User: The target is an SseB protein N-terminal domain-containing protein from Rhodopirellula, possibly just one domain of it: MPADSDLNTNECRTAIQQRDAASLADCLMAHSYVLIHLRDEDDSDELGALTAELDGSPYLVAFTGQSSAAEFVELRADLFGDDEVGGFIVDGETLLDYIAEGYGLLLNADLKSMCRVDSELVSDVLDELNLD

The starting antibody Fv is: VH: DVQLQESGPSLVKPSQTLSLTCSVTGDSISNLIWSWIRKFPGNRLEYMGYVEYDGSTYYNPSLKSRISITRDTSKNQYYLDLNSVTTEDTATYYCANLLGDYWGQGTLVTVSA VL: DIVLTQSPATLSVTPGNSVSLSCRASQSVKVSLHWYQQKSHESPRLLIKFADKLESGIPSRFSGSGSGTDFTLSINSVETEDFGMYFCQQTRGLPRTFGGGTKLEIK

Computed backbone of the complex, before any changes:
């Protein structure tokens, strides 16, 4: 079970503000994350992860812990209603692999601890880690 | 440290538009969902609406077409416009994020002839 | 709109005693019920989110319970700094709504 960490969020926020890909890479790789999936009735075996669009740009939505993901789901009942919402745990390397080309990363969406990483910085992090 | 500060007129005449600004420091307004809440005399709170980080809005149906919430990300500000005010719109107006982790100090707006 | 009814309207208490404040919803809000404190000349302060989750920085003498339609905020051993207004808020339905408040005052 990934643990929520105020320290992780603060370190990521500082690295994002400074656009420091090396520090951000270290922050992301040190923890595990929760992705939310929505099963489409037409989907077969593919796991789709929740995404959002901000200012015309797409983002992968992820959470730094199960409690943060649960808060988001309850806070946004307007998006989920009474539907059961599944999540799955990934490490930092797998998280980065889930980010589609041209996507950013949105950690802890709608919560006080939110961090937003644009697609250019995501690309720089991937370059830092040689994970293209 | 996220901080919110309301600004605008403290007195507005009936039938005019009440316009308020919330200035945000310590984070980009693109990172959260921002709301307006007001407190009437007698301690009744009303959730007026919010603006999401893609610019889409939710408005309380009690305010219908009178309300507009907008933002300017380059100034790190978001705004309330309330048209056609009456004395019943006299209240303390607060800016806050979606769940209310952060609040402004509030600004009393009196609607009087 | 989902109506939240808070009781009592005023609660007088001697510091050191414990109290419970009630919030009842007109329909189920599941656990999407939150508690705020507002002291004179201050902005509201979030105390409890999602019925029973204590917000960071809030003293442990505050606790919340309930689900569905009946919710309680408890304050063990009330301190002089606790006097003021308490509001519940629901976020399950739109519009999001607040209760009418309970005034906690010194006896």
């Amino acid at each position: 079970m990934p643990a929520d960490s105020d320290l992780n969020t603060n370190e990521c926020r500082t690295a994002i503000q400074q656009r420091d890909a090396a520090s951000l890479a270290d922050c992301l790789m040190a923890h595990s994350y929760v992705l939310i999936h929505l099963r489409d009735e037409d989907d077969s075996d593919e796991l789709g992860a929740l995404t959002a669009e901000l200012d015309g740009s797409p983002y992968l939505v992820a959470f730094t812990g199960q409690s943060s993901a649960a808060e988001f789901v309850e806070l946004r009942a307007d998006l989920f209603g009474d539907d059961e919402v599944g999540g799955f745990i990934v490490d930092g390397e797998t998280l980065l692999d889930y980010i589609a080309e041209g996507y950013g990363l949105l950690l802890n969406a709608d919560l006080k601890s939110m961090c937003r990483v644009d697609s250019e910085l995501v690309s720089d992090v991937l370059d830092e880690l040689n994970l293209d | 440290d996220v901080q919110l500060q309301e600004s605008g007129p403290s007195l507005v005449k009936p039938s005019q538009t009440l316009s308020l600004t919330c200035s945000v420091t310590g984070d980009s307004i693109s990172n959260l969902i921002w709301s307006w809440i007001r407190k009437f005399p007698g301690n009744r709170l009303e959730y007026m609406g919010y603006v999401e980080y893609d610019g889409s809005t939710y408005y309380n149906p009690s305010l219908k077409s009178r309300i507009s919430i907008t933002r300017d990300t380059s100034k790190n500000q978001y705004y309330l416009d309330l048209n056609s005010v009456t004395t019943e719109d006299t209240a303390t107006y607060y800016c806050a994020n979606l769940l209310g982790d952060y609040w402004g100090q509030g600004t009393l707006v009196t609607v009087s002839a | 709109d989902i109506v939240l009814t808070q009781s009592p309207a005023t609660l007088s208490v001697t510091p050191g005693n414990s109290v419970s404040l009630s919030c009842r919803a007109s329909q189920s809000v599941k656990v999407s019920l939150h508690w705020y404190q507002q002291k004179s000349h201050e902005s509201p302060r979030l105390l409890i989110k999602f019925a029973d989750k204590l917000e960071s920085g809030i003293p442990s003498r505050f606790s919340g319970s309930g689900s569905g339609t009946d919710f309680t905020l408890s304050i063990n051993s009330v301190e002089t700094e606790d006097f003021g207004m308490y509001f519940c808020q629901q976020t399950r339905g739109l519009p999001r709504t607040f209760g009418g408040g309970t005034k906690l005052e010194i006896k």

Where does it sit?

Expert: It covers a largely acidic surface, including the target's Glu71, Glu74, Leu75, Asp82, Asp110 and Met114. All structures and outcomes here are computed predictions, not laboratory measurements. Numbering runs sequentially along each chain.

User: The first candidate has light-chain K30S and R92Y. Lys30 grazes the target's Asp82, while Arg92 salt-bridges it, packs against Ala77 and hydrogen-bonds to Gly81's backbone. What happens?

Expert: It ranks lower than the start, which remains the incumbent. No reliable pose emerges, perhaps because two positive charges disappear beside an acidic loop.

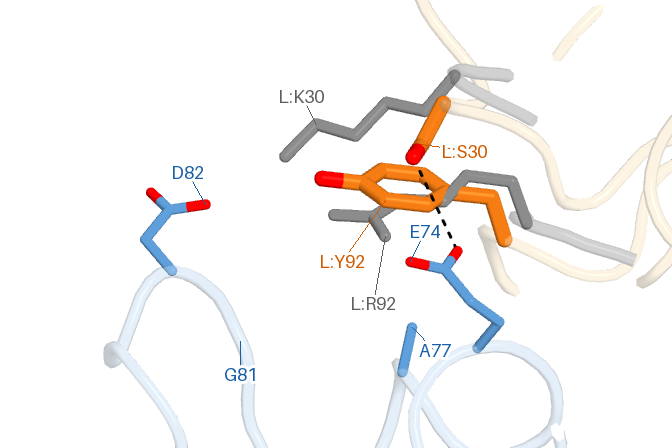
Light-chain R92Y and K30S near the target's Ala77 and Asp82, with old side chains gray, new ones orange and target residues blue. Throughout, dashed lines are the polar contacts of just the one model drawn; a bond that most other predictions lack is treated as absent in the text.

User: What about light-chain R92M alone, at that same Asp82 contact?

Expert: This is predicted to bind worse, with an uncertain placement. Methionine is long and flexible but uncharged, so arginine's charge and hydrogen bonding probably matter.

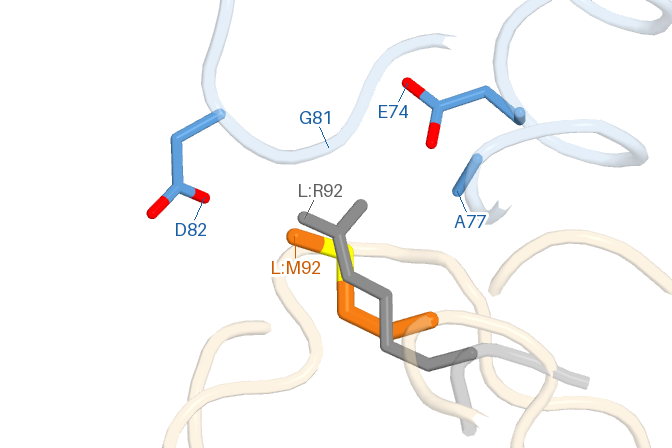
Light-chain R92M with the target's Glu74, Ala77, Gly81 and Asp82.

User: Next come heavy-chain E52Y and light-chain F50D. Glu52 salt-bridges the target's Arg76, and Phe50 rests on Glu71, Glu74 and Leu75.

Expert: The pair ranks lower and finds no settled position. Losing the bridge could hurt, as could putting aspartate beside two glutamates.

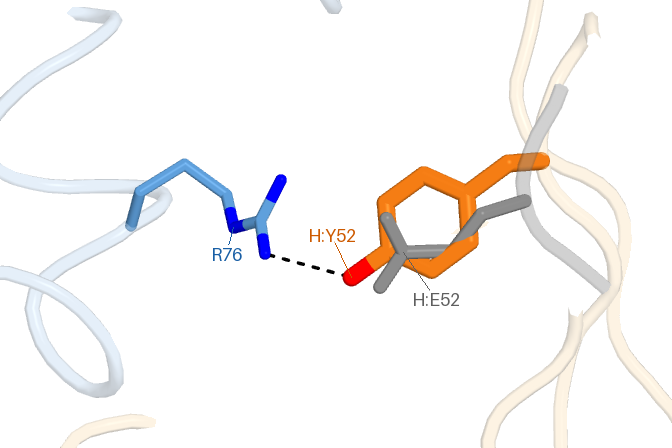
Heavy-chain E52Y beside the target's Arg76.

User: And heavy-chain S30E with light-chain R96N? Ser30 brushes the target's Leu54, Asp55 and Arg116; Arg96 hydrogen-bonds to Leu75's backbone.

Expert: It ranks about level, so the incumbent stays. Glu30 sits near the like-charged Asp55, and Asn96 makes no lasting contact. Apparently that backbone bond is dispensable here.

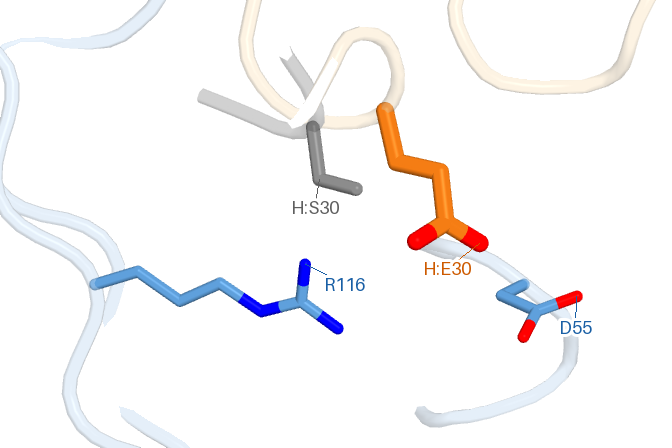
Heavy-chain S30E near the target's Asp55 and Arg116.

User: How do heavy-chain D54G and L98M fare? Asp54 just reaches the target's Glu53, and Leu98 leans on Leu75.

Expert: They are predicted to bind worse, without a dependable pose. Glycine may loosen its loop, or methionine may fit less snugly.

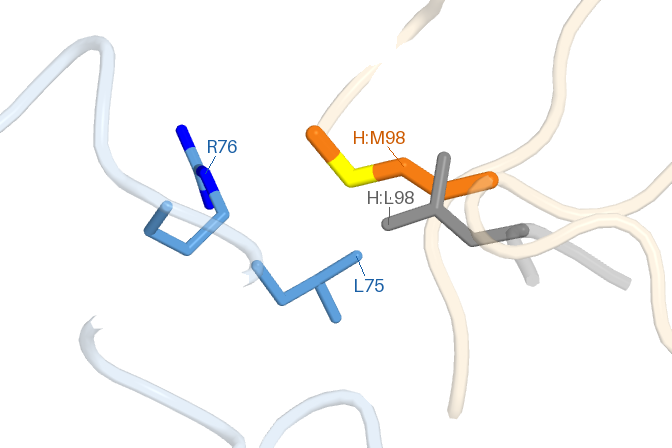
Heavy-chain L98M with the target's Leu75 and Arg76.

User: Consider heavy-chain D101G with light-chain R96K. Asp101 lies against the target's Lys112, and Arg96 has its bond to Leu75.

Expert: This candidate ranks lower, and its position is unresolved. Since the earlier pair tolerates losing Arg96, I suspect the missing aspartate beside Lys112, though neither swap is isolated.

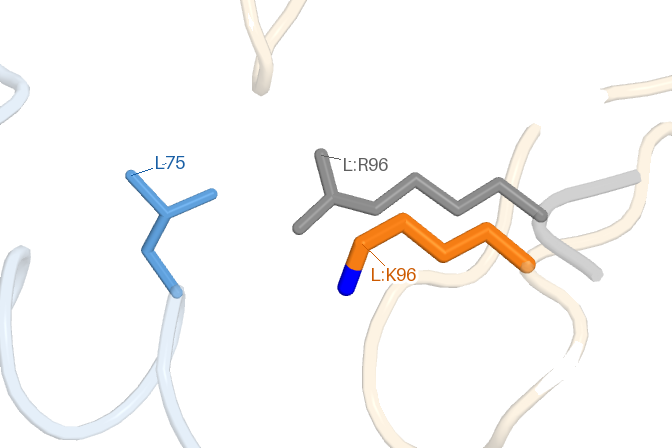
Light-chain R96K beside the target's Leu75.

User: What of heavy-chain Y50N with light-chain R92W? Tyr50 skims the target's Asp78, and Arg92 contacts Ala77, Gly81 and Asp82.

Expert: Predicted binding is worse, with no convincing pose. Tryptophan cannot form arginine's salt bridge, a plausible cause, although Y50N may contribute.

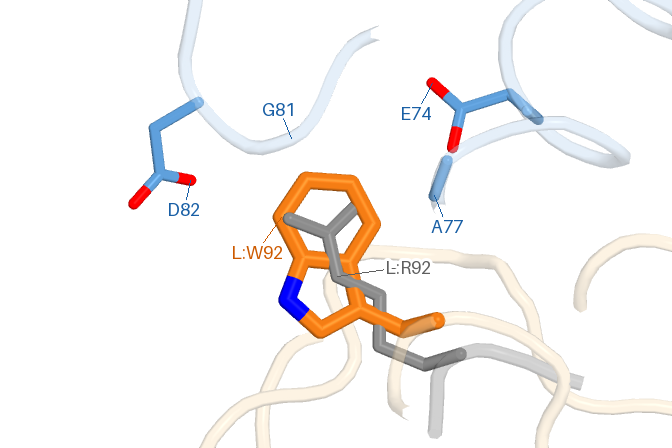
Light-chain R92W with the target's Ala77, Gly81 and Asp82.

User: Now take heavy-chain S30T and E52L, where Ser30 lightly meets the target's Leu54, Asp55 and Arg116, and Glu52 pairs with Arg76.

Expert: The result ranks lower and cannot be placed reliably. Threonine is a modest change, so the lost charge pair seems the likelier cause.

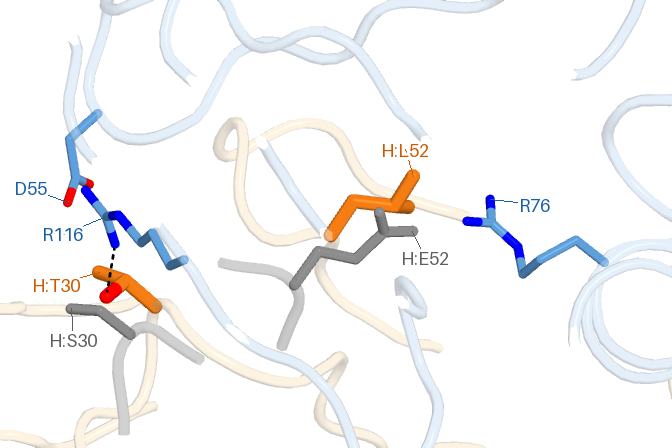
Heavy-chain S30T and E52L near the target's Asp55, Arg76 and Arg116.

User: Heavy-chain Y53W comes with heavy-chain Y102N. Tyr53 covers the target's Leu54 and hydrogen-bonds to Asp110; Tyr102 rests on Lys112.

Expert: Together they are predicted to bind worse, leaving the pose in doubt. Tryptophan may crowd the site, while asparagine offers no ring for lysine to lie against.

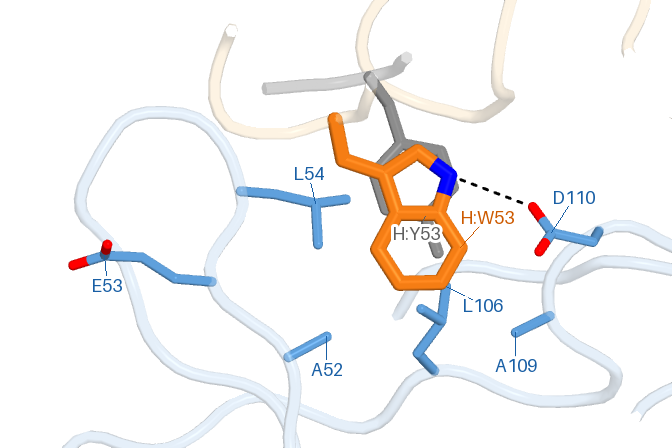
Heavy-chain Y53W near the target's Leu54, Leu106 and Asp110.

User: And heavy-chain Y53F, at those Leu54 and Asp110 contacts, with light-chain V31T? Val31 packs against the target's Glu74.

Expert: That ranks lower, with no trustworthy placement. Phenylalanine lacks the hydroxyl for bonding to Asp110, and threonine makes a packing residue more polar. Either might be responsible.

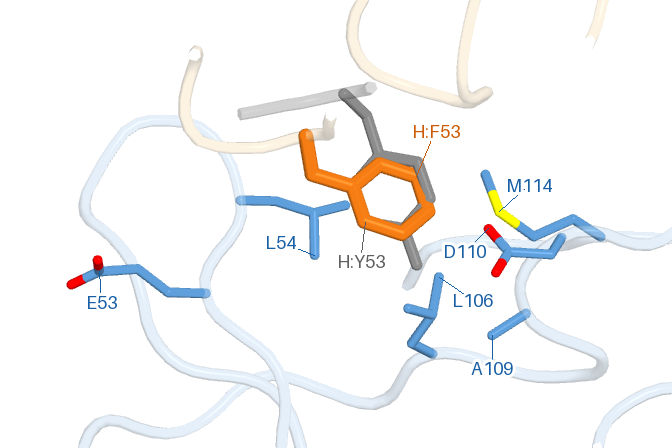
Heavy-chain Y53F near the target's Leu54, Asp110 and Met114.

User: Suppose heavy-chain I33K accompanies heavy-chain Y53S. Both old residues touch the target's Asp110, and Tyr53 also meets Leu54.

Expert: Predicted binding is about unchanged, and the start remains the incumbent. Ser53 only grazes Glu53 and Leu54. Lys33 packs against Asp110 and salt-bridges it, though close to the positive Arg76. The new bridge may offset losing tyrosine's contacts.

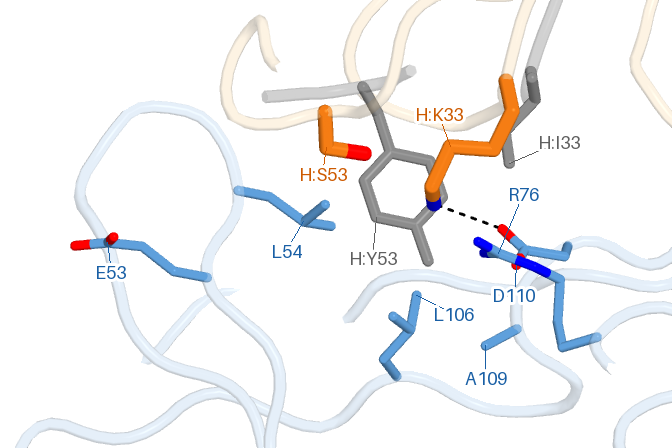
Heavy-chain Y53S and I33K with the target's Leu54, Arg76 and Asp110.

User: What about heavy-chain I29V and L32F? Ile29 has no steady target contact, and Leu32 brushes the target's Leu111.

Expert: This candidate ranks higher and becomes the incumbent. Val29 still makes no steady contact, while Phe32 lightly touches Leu111, Lys112 and Met114. The broader ring may help, but such faint contacts hardly explain the gain.

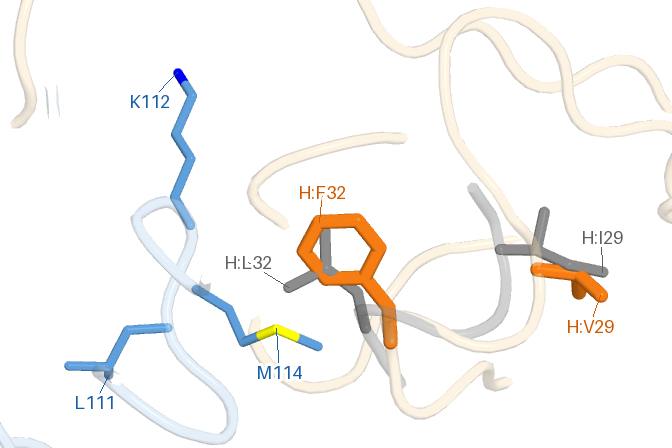
Heavy-chain L32F and I29V with the target's Leu111, Lys112 and Met114.

User: On that design, how do heavy-chain L99V and light-chain K49P do? Leu99 packs against the target's Leu75, and Lys49 salt-bridges Glu71.

Expert: They are predicted to bind far worse and are dropped. No clear pose remains. Valine has less reach, and proline removes the charge and may distort the framework.

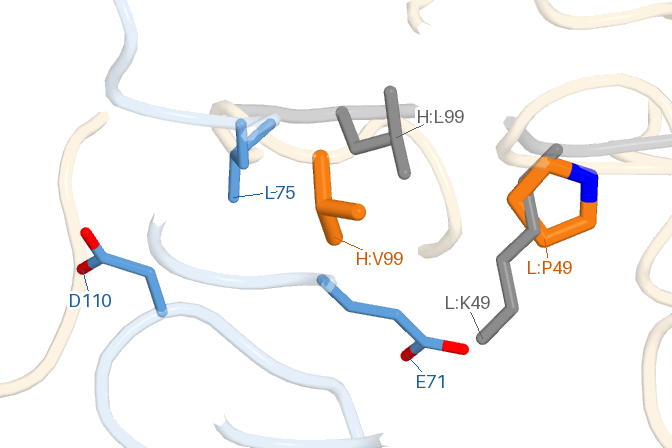
Heavy-chain L99V and light-chain K49P near the target's Glu71 and Leu75.

User: Then there is heavy-chain Y102F with light-chain V29I. Tyr102 lies on the target's Lys112; that Val29 has no lasting contact.

Expert: The pair ranks higher, so both swaps join the incumbent. Phe102 keeps the Lys112 packing, suggesting the hydroxyl is unnecessary. Light-chain Ile29 stays without steady contact, but light-chain Arg92 gains a salt bridge to Glu74. A subtle loop shift could be responsible, though neither swap can be credited alone.

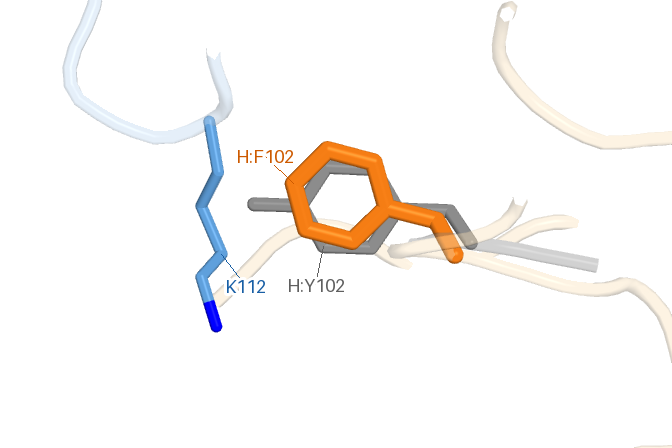
Heavy-chain Y102F beside the target's Lys112.

User: And heavy-chain N31P? In the incumbent, Asn31 packs against the target's Met114 and hydrogen-bonds to Arg116.

Expert: It is predicted to bind far better and becomes the incumbent. Pro31 nestles against Leu54, Leu106, Met114 and Arg116. Heavy-chain Val29 now packs against Ile16 and Gln17 and forms a backbone-to-backbone hydrogen bond with Arg116. In exchange, heavy-chain Ser30 loses a bond to Asp55, Tyr53 loses one to Asp110's backbone, and Leu98 leaves Leu75. Proline likely suits this nonpolar patch and stiffens the loop in a useful shape.

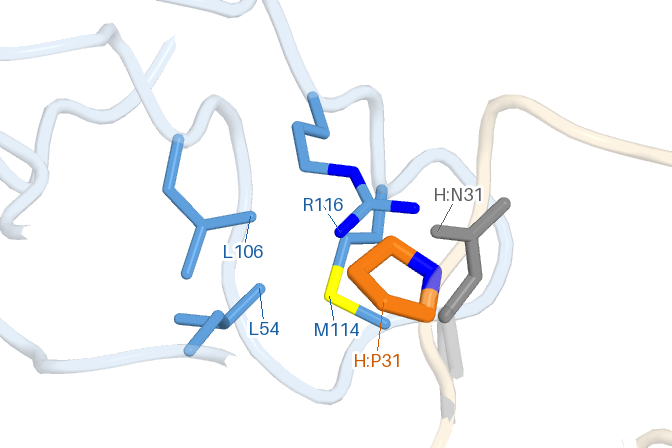
Heavy-chain N31P with the target's Leu54, Leu106, Met114 and Arg116.

User: What about heavy-chain E52S with light-chain R92Y? Glu52 bridges to the target's Arg76 but sits near Asp78. Arg92 bridges to Glu74 and Asp82 and contacts Ala77 and Gly81.

Expert: It ranks far lower, and the incumbent stands. Ser52 has no steady contact, Tyr92 merely grazes Ala77, and light-chain Val31 comes off Glu74. Losing the salt bridges probably outweighs any relief of repulsion from Asp78.

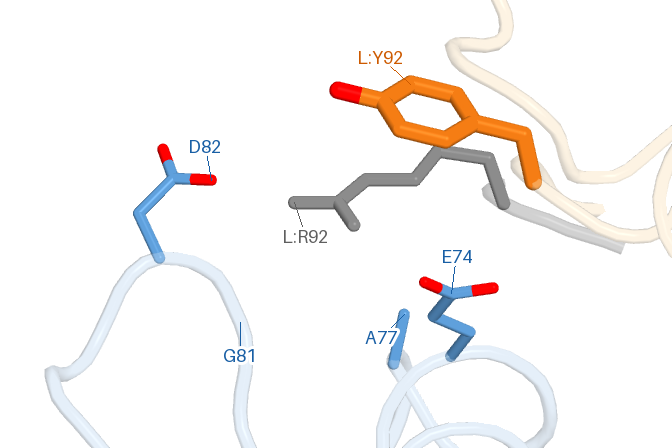
Light-chain R92Y with the target's Glu74, Ala77, Gly81 and Asp82.

User: Which design is best overall?

Expert: The one carrying heavy-chain I29V, N31P, L32F and Y102F with light-chain V29I. It is predicted to bind far better than the start, with a confidently modelled interface: VH: DVQLQESGPSLVKPSQTLSLTCSVTGDSVSPFIWSWIRKFPGNRLEYMGYVEYDGSTYYNPSLKSRISITRDTSKNQYYLDLNSVTTEDTATYYCANLLGDFWGQGTLVTVSA VL: DIVLTQSPATLSVTPGNSVSLSCRASQSIKVSLHWYQQKSHESPRLLIKFADKLESGIPSRFSGSGSGTDFTLSINSVETEDFGMYFCQQTRGLPRTFGGGTKLEIK

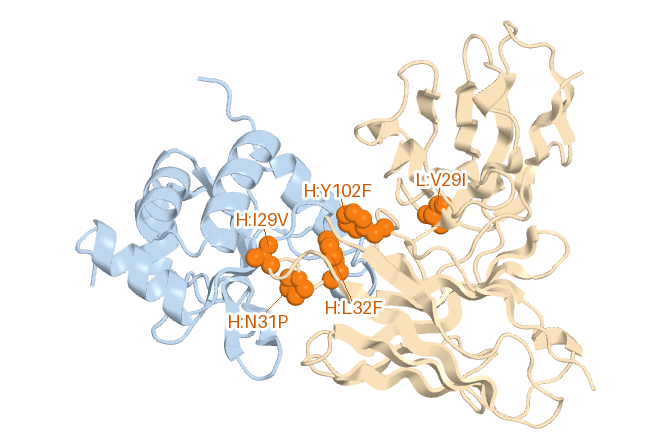
The final complex, with the target pale blue, the binder pale orange and changed side chains as orange spheres.

User: So what does this target want?

Expert: The predictions favor nonpolar packing combined with matched charges. The clearest gain is heavy-chain Pro31 on the target's Leu54, Leu106 and Met114, with neighboring Val29 against Ile16 and Gln17. The best design also places heavy-chain Phe32 and Phe102 against Lys112, and heavy-chain Leu99 and light-chain Phe50 against Leu75.

For charge, they favor light-chain Arg92 facing the target's Glu74 and Asp82. With less certainty, because the swaps come in pairs, they support light-chain Lys49 at Glu71, heavy-chain Glu52 at Arg76, heavy-chain Asp101 beside Lys112, and a polar partner for Asp110, such as heavy-chain Tyr53 or Lys33.

They argue against neutral residues at light-chain 92 and, more tentatively, against neutralizing heavy-chain 52, shortening heavy-chain Leu99, or putting proline at light-chain 49 or an acid at light-chain 50.